Scientist: The target is the phage XkdN-like protein from Bacillus, with this sequence: MTELQKKQFASLDDLFGVNTDERVRGEVKVQTIDGQYLVLPMKSVDADEEQKIRKTSTTKVPQKKGMPPLEQMNEAKYNALMIAAATDETRTNIDWKSPELQKKVGAPVPNPEFVVPKILSLGGIVKATQYIVELSGLGQDSMEDEIESVKN

The starting design is a 69-residue minibinder: SDDAYRYRFIVMLMGRLQQSQQSLRRAEEQAEENEDDEEESEELRAYMENLRQQMEMVIRMIRYLLEQL

In silico complex, binder last:
């Protein structure tokens, strides 16, 4: 067996070689509400971060005994929180939670769900969210989890 | 390519829309079965209205992505 053939499956040593503190980085060009374009520096969002954002953006209404809860995702909140989590603070001074941005847009609190949609167009938000999902490797796993939830 | 990522994201959003449609049907059935419980009926009506609004947002996102193809 050659070295290549022996590497068909991952080993423990392969896992130890993974830099768990490093993120995949990239950039996405997004449209602002007034029609201009910005290039946002992005970093990947890991599974724990995405799960927390998804949970925070989803409400559940309890159901009768033995029935699954009714769920409702706030899509605008999910997208805004993902954009904030994925903004690479090492390459920009943008802080989606800043009091300065809150004041600029007239938001009631300095939360990304009230700030982001006042600055980026819907198209810009959709493009950014799509990019973050792909950068983070989240699309297929998230879809399967939702499908399994529906079956149960 | 950019188109492949766009299609994948559209499929994901369609799955969310399908799940929302199922939840809406369950809420409608439960509201009919529990007409006598005014507090639960009001909670279900608010849930359904908010869900319809979120479904409209998802539809707008899908439409935007389709126009980029």
């Amino acid at each position: 067996m050659t070295e290549l053939q022996k590497k068909q499956f991952a080993s423990l040593d392969d896992l130890f070689g993974v830099n768990t503190d490093e993120r995949v980085r990239g950039e996405v060009k997004v449209q602002t509400i007034d029609g201009q374009y910005l290039v946002l520096p992005m970093k990947s969002v890991d599974a724990d971060e995405e799960q927390k954002i998804r949970k925070t953006s989803t409400t559940k209404v309890p159901q009768k005994k033995g029935m699954p809860p009714l769920e409702q995702m706030n899509e605008a909140k999910y997208n805004a929180l993902m954009i904030a989590a994925a903004t690479d603070e090492t390459r920009t001074n943008i802080d989606w939670k800043s009091p300065e941005l809150q004041k600029k847009v007239g938001a009631p609190v300095p939360n990304p769900e009230f700030v982001v949609p006042k600055i980026l167009s819907l198209g810009g938000i959709v493009k950014a969210t799509q990019y973050i999902v792909e950068l983070s490797g989240l699309g297929q796993d998230s879809m399967e989890d939702e499908i399994e939830s529906v079956k149960n | 390519s950019d188109d492949a990522y766009r299609y994948r994201f559209i499929v994901m959003l369609m799955g969310r829309l399908q799940q929302s449609q199922q939840s809406l049907r369950r809420a409608e059935e439960q509201a009919e079965e529990n007409e006598d419980d005014e507090e639960e009926s009001e909670e279900l009506r608010a849930y359904m209205e908010n869900l319809r609004q979120q479904m409209e947002m998802v539809i707008r996102m899908i439409r935007y992505l389709l126009e980029q193809l």

Colleague: The structures and binding effects here are all model predictions, so they may differ from what experiments would show.

Scientist: The first trial is R26E. Arg26, in the binder's first helix, hydrogen-bonds to the backbone of target Pro68 and rests against Pro68 and Leu70. What is the predicted verdict?

Colleague: Detrimental. The variant has no reliable docked arrangement, so its contacts are unknown. Glutamate is shorter than arginine and cannot donate a hydrogen bond to a backbone carbonyl, which probably costs the hold on this target loop. The starting design remains the current lead.

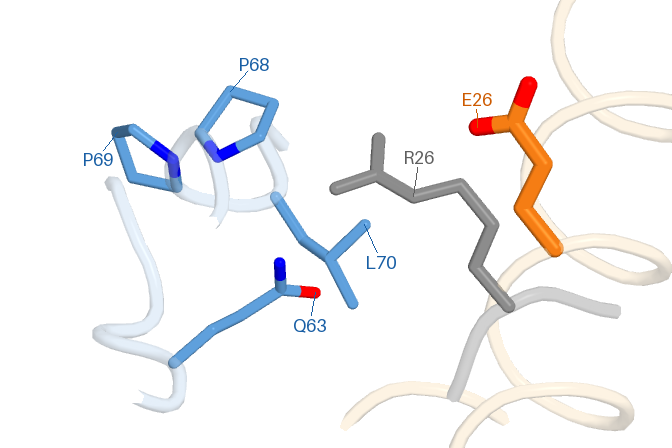
R26E beside target Gln63, Pro68, Pro69 and Leu70, with the old side chain gray, the new one orange and target residues blue. Here and below, any dashes link polar atoms that lie close in one sampled model; a bond that most other predictions lack is treated as absent in the text.

Scientist: Leu65, in the binder's second helix, lies against target Val126. Does L65Q undermine what the current lead already does well?

Colleague: Yes, predicted binding suffers badly, and no dependable complex emerges. Leucine against valine is a hydrophobic pairing, and a polar amide likely pays too much for leaving water to take its place. Leu65 stays.

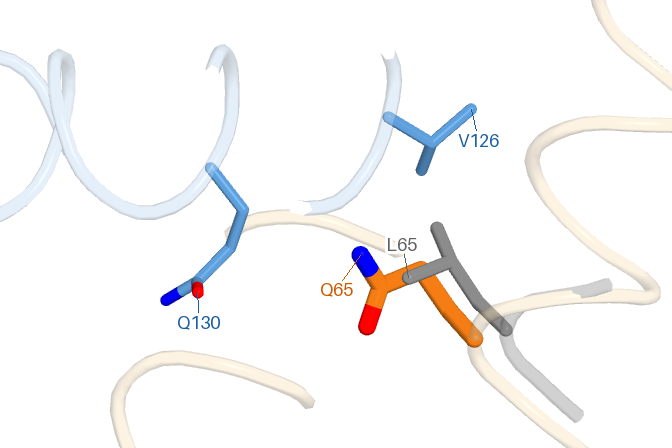
L65Q with target Val126 and Gln130.

Scientist: Binder Arg16, in the first helix, touches target Met73 and forms a salt bridge with Glu75. Is the expected effect of R16H on affinity positive, negative or null?

Colleague: Strongly negative in the prediction, and the binder cannot be placed with confidence. Histidine is shorter and mostly uncharged at neutral pH, so it presumably cannot sustain the salt bridge. The substitution is dropped.

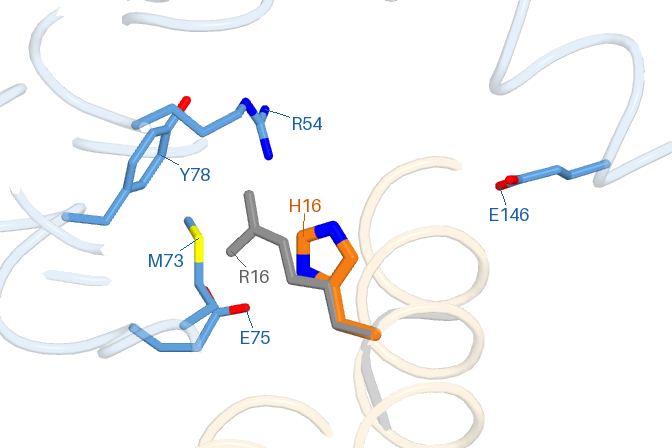
R16H among target Arg54, Met73, Glu75 and Tyr78.

Scientist: Tyr64, in the binder's second helix, covers target Gly123 and Val126. Does the Y64K variant enhance binding?

Colleague: No, modelled binding is about the same. Lys64 lies against target Leu122 and Gly123. Elsewhere, binder Asp2 comes near the like-charged target Glu134, and binder Asn50 loses its backbone hydrogen bond to target Gln72. Lysine's long carbon chain may replace enough of the ring's packing to break even. The current lead keeps Tyr64.

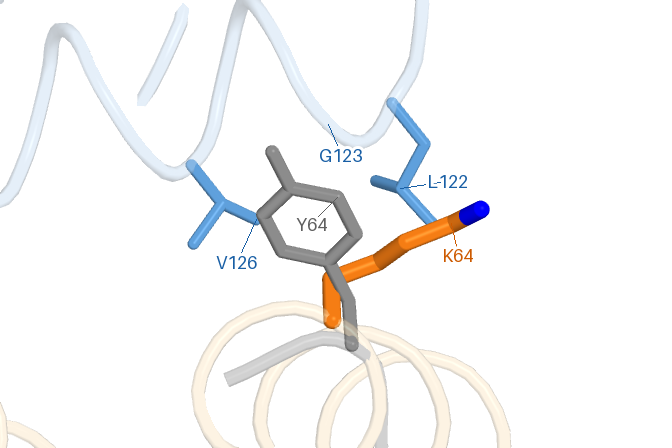
Y64K against target Leu122, Gly123 and Val126.

Scientist: Binder Val58, also in the second helix, sits against target Glu75. Does V58K bring about stronger binding than the current lead has?

Colleague: No, binding is predicted to weaken, with no trustworthy pose to inspect. A lysine near a glutamate sounds attractive, but Glu75 already pairs with binder Arg16. This spot may favor nonpolar packing over another positive charge. Val58 is retained.

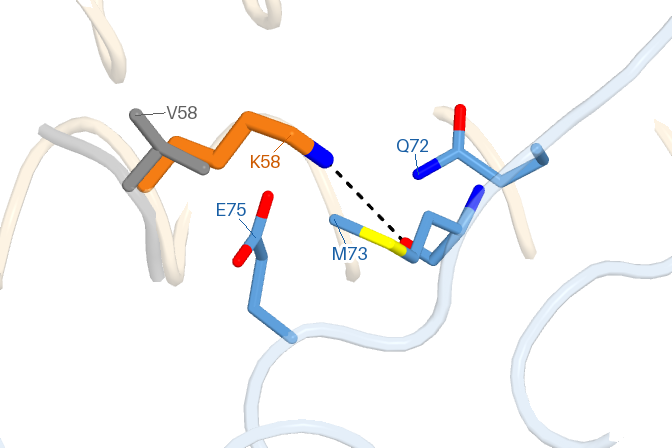
V58K near target Gln72, Met73 and Glu75.

Scientist: Tyr5, early in the binder's first helix, leans on target Glu134. What is the verdict on Y5K?

Colleague: Beneficial, by the prediction. Lys5 still leans on Glu134, while binder Asn50 loses its backbone hydrogen bond to target Gln72. No salt bridge appears for the lysine, but a positive charge plausibly suits this acidic neighbor better than an aromatic ring does. Y5K is carried forward in the current lead.

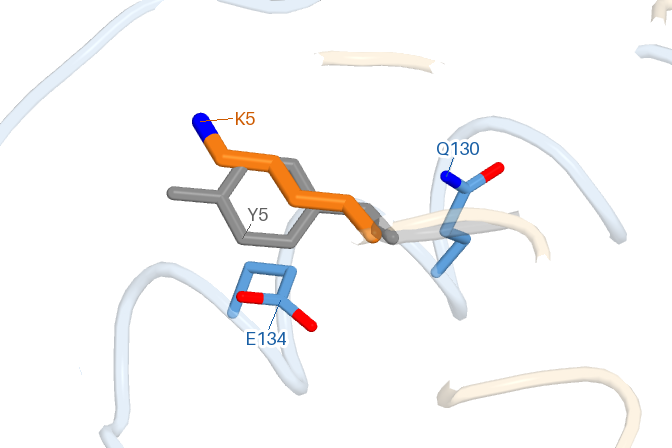
Y5K with target Gln130 and Glu134.

Scientist: Next door, binder Arg6 only grazes target Gln130. Does R6T undermine the current lead?

Colleague: No, it is predicted to keep pace. Thr6 makes a hydrogen bond to Gln130, but such a bond may simply replace those that both groups make with water, for little net gain. The substitution is not kept.

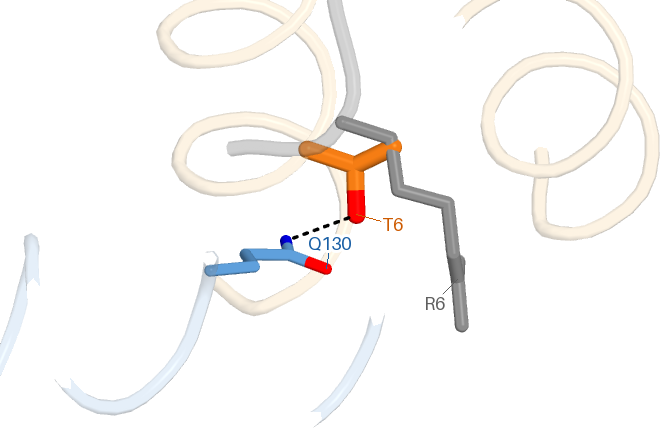
R6T beside target Gln130.

Scientist: Ser23, in the binder's first helix, hardly reaches target Leu70 and Glu71. Is the effect of S23N on affinity positive, negative or null?

Colleague: The computed effect is positive. Asn23 settles against Leu70 and hydrogen-bonds to the backbone of Glu71. These residues lie in a target strand, and the longer side chain seems to close a gap that serine leaves open. S23N joins Y5K in the current lead.

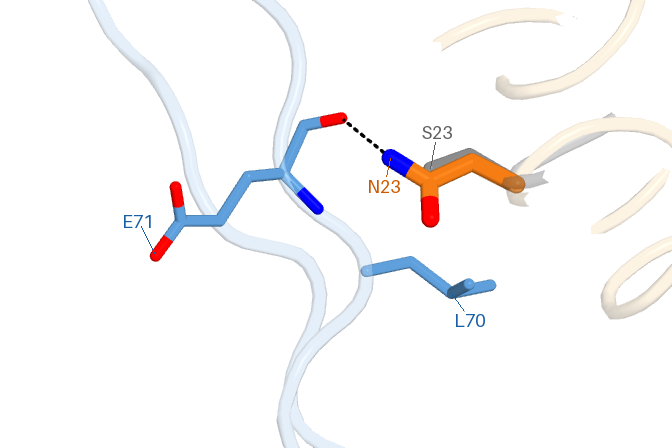
S23N alongside target Leu70 and Glu71.

Scientist: Met57, in the binder's second helix, makes only faint contact with target Glu75 and Leu122. Does M57L enhance binding?

Colleague: No, predicted binding is essentially unaltered. Leu57 nestles against target Glu75 and Ala76, but trading one hydrophobic side chain for another of similar size apparently adds little here. Met57 stays.

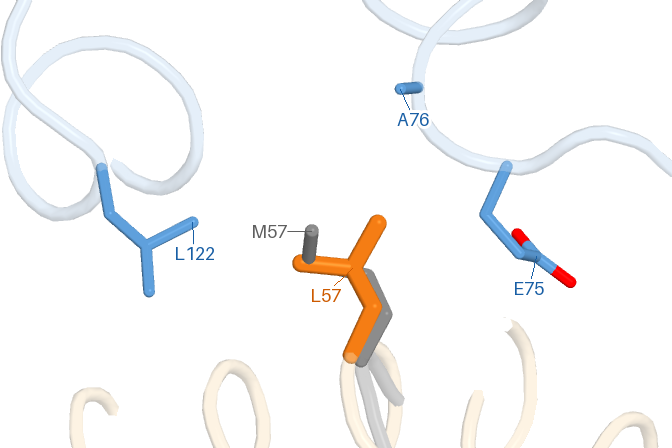
M57L with target Glu75, Ala76 and Leu122.

Scientist: Tyr47, in the binder's second helix, contacts target Val61, Leu70, Glu71 and Gln72. It also hydrogen-bonds to the backbone of Glu71, and its own backbone bonds to Gln72. Does Y47H bring about stronger binding?

Colleague: No, modelled binding weakens sharply. His47 retains only the Val61 contact. Binder Ser20 and Asn23 gain hydrogen bonds to target Gln72, and binder Arg16 gains packing against target Glu75, but these do not compensate. The smaller ring probably cannot span the target strands and reach the backbone as tyrosine does. Tyr47 is kept.

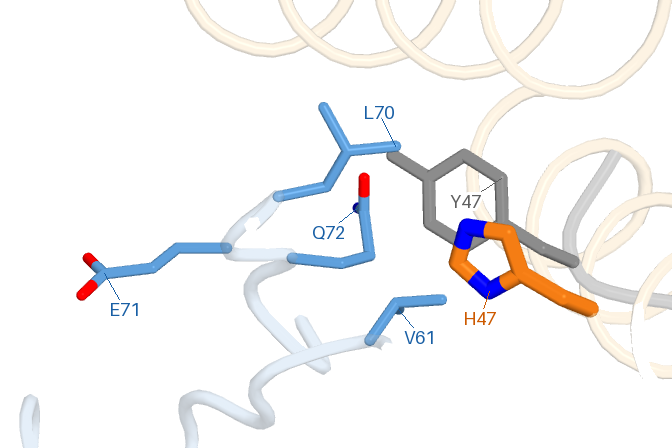
Y47H among target Val61, Leu70, Glu71 and Gln72.

Scientist: In the current lead, binder Arg16 has its salt bridge to target Glu75 but also sits near the positively charged target Arg54. What is the verdict on R16M?

Colleague: Highly detrimental in the prediction, which yields no convincing bound structure. Methionine would relieve any repulsion from Arg54, but it cannot form the salt bridge. Taken with the histidine result, this suggests that pairing with Glu75 outweighs the nearby like charge. Arg16 remains.

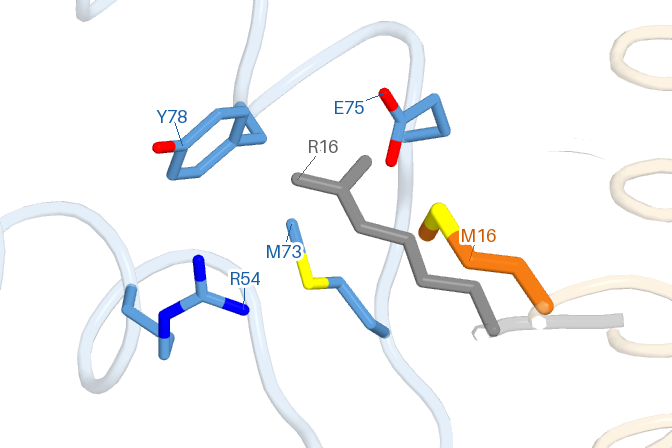
R16M near target Arg54, Met73, Glu75 and Tyr78.

Scientist: Binder Val58 still rests on target Glu75. Does V58L undermine what the current lead does well?

Colleague: No, it keeps pace in predicted binding. Leu58 holds the same contact, and binder Arg16 picks up contact with target Met73. Given the lysine result, the position seems to accept extra nonpolar bulk more readily than a positive charge. The current lead is unchanged.

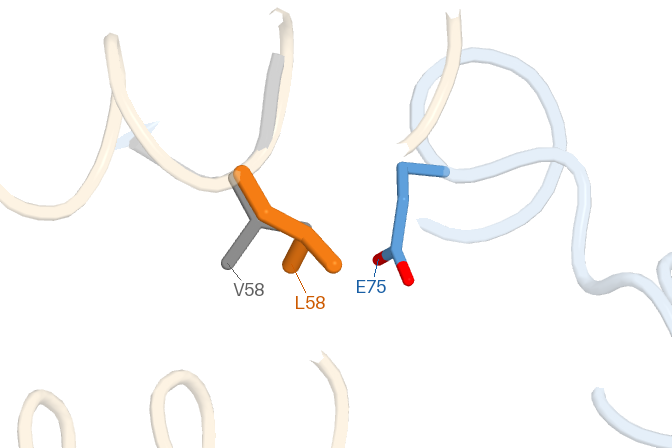
V58L against target Glu75.

Scientist: Back to binder Tyr47, with its hydrogen bonds and its spread across target Val61, Leu70, Glu71 and Gln72. Is the effect of Y47R on affinity positive, negative or null?

Colleague: Negative, by a large predicted margin. Arg47 touches only Val61, although binder Arg16 adds packing with target Met73 and Glu75, and binder Ser20 bonds to target Gln72. Arginine has the length that histidine lacks, yet loses the same contacts. The site likely depends on tyrosine's broad ring and the hydroxyl it positions, and Tyr47 stays.

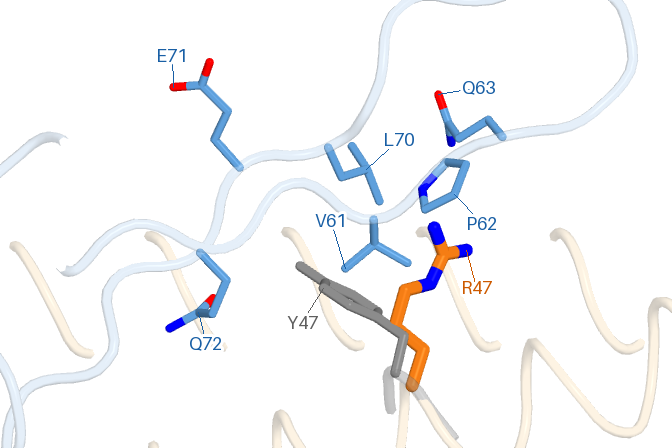
Y47R with target Val61, Pro62, Gln63, Leu70, Glu71 and Gln72.

Scientist: One turn along the second helix, binder Leu51 touches target Gln72. Does the L51V variant enhance binding?

Colleague: Yes, it is predicted to. Val51 keeps that contact, while binder Ser20 gains a hydrogen bond to Gln72 and binder Gln54 packs against the same residue. Binder Arg16 regains target Met73, and binder Tyr47 gives up its backbone bond to Gln72. The smaller valine may let the target strand settle more closely against both helices. L51V is added to the current lead.

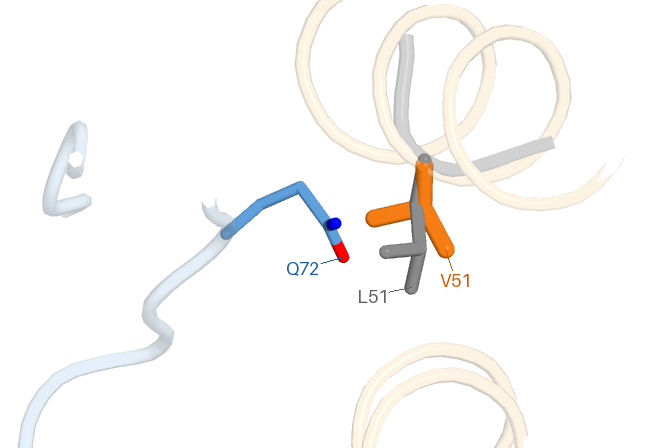
L51V beside target Gln72.

Scientist: With Val51 in place, binder Met57 still just brushes target Glu75 and Leu122. Does M57L bring about stronger binding in this setting?

Colleague: No, computed binding roughly matches the current lead. Leu57 again meets target Glu75 and Ala76, and binder Arg8 gains contact with target Gly139. As before, the added contacts bring no clear benefit, so the substitution is left out.

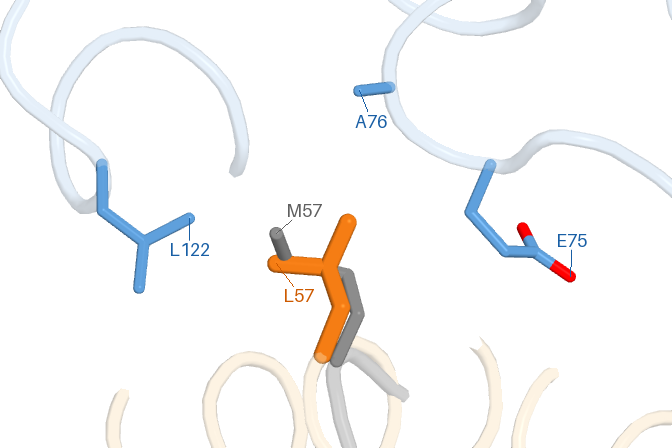
M57L near target Glu75, Ala76 and Leu122.

Scientist: Binder Tyr64 lies over target Gly123 and Val126. What is the verdict on Y64F?

Colleague: Neutral, as modelled. Phe64 covers the same residues, which implies that the hydroxyl contributes little. Since lysine is also tolerated, even the ring appears optional here. Tyr64 is retained.

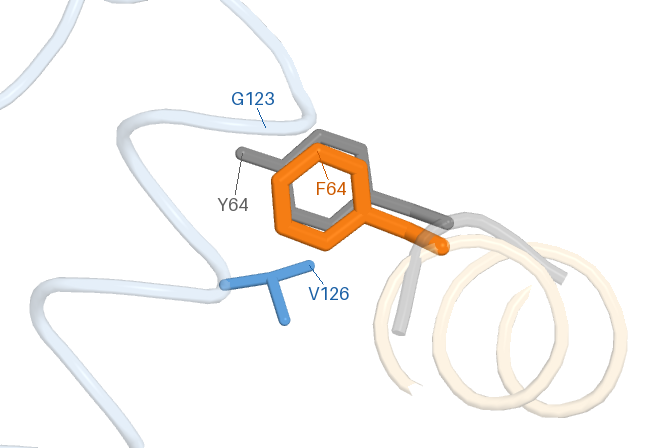
Y64F against target Gly123 and Val126.

Scientist: Which design comes out best overall?

Colleague: The one carrying Y5K/S23N/L51V. It is predicted to bind far better than the starting design, and its interface is modelled with confidence. Its sequence is: SDDAKRYRFIVMLMGRLQQSQQNLRRAEEQAEENEDDEEESEELRAYMENVRQQMEMVIRMIRYLLEQL

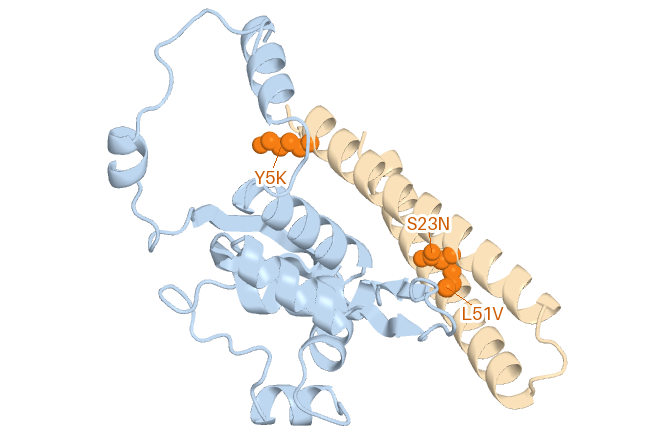
The whole final complex, with the target pale blue, the binder pale orange and the Y5K/S23N/L51V side chains as orange spheres.

Scientist: So what does this target want from a binder?

Colleague: The predictions favor three anchors on the binder: tyrosine at 47 across the target strands bearing Val61 and Leu70 to Gln72, arginine at 16 paired with target Glu75, and hydrophobic leucine at 65 on target Val126. They also favor arginine at binder position 26, reaching the backbone of target Pro68, and a nonpolar valine or leucine at binder position 58.

Around these, the predicted gains come from lysine at binder position 5 beside target Glu134, asparagine at 23 reaching the backbone of target Glu71, and compact valine at 51 against target Gln72. Binder positions 6, 57 and 64 tolerate the substitutions tried without benefiting, so a new contact alone is a poor guide.

On the binder, the predictions argue against removing the positive charge at 16, reversing it at 26, introducing one at 58, making 65 polar, or exchanging Tyr47 for a side chain that cannot cover the same stretch of the target.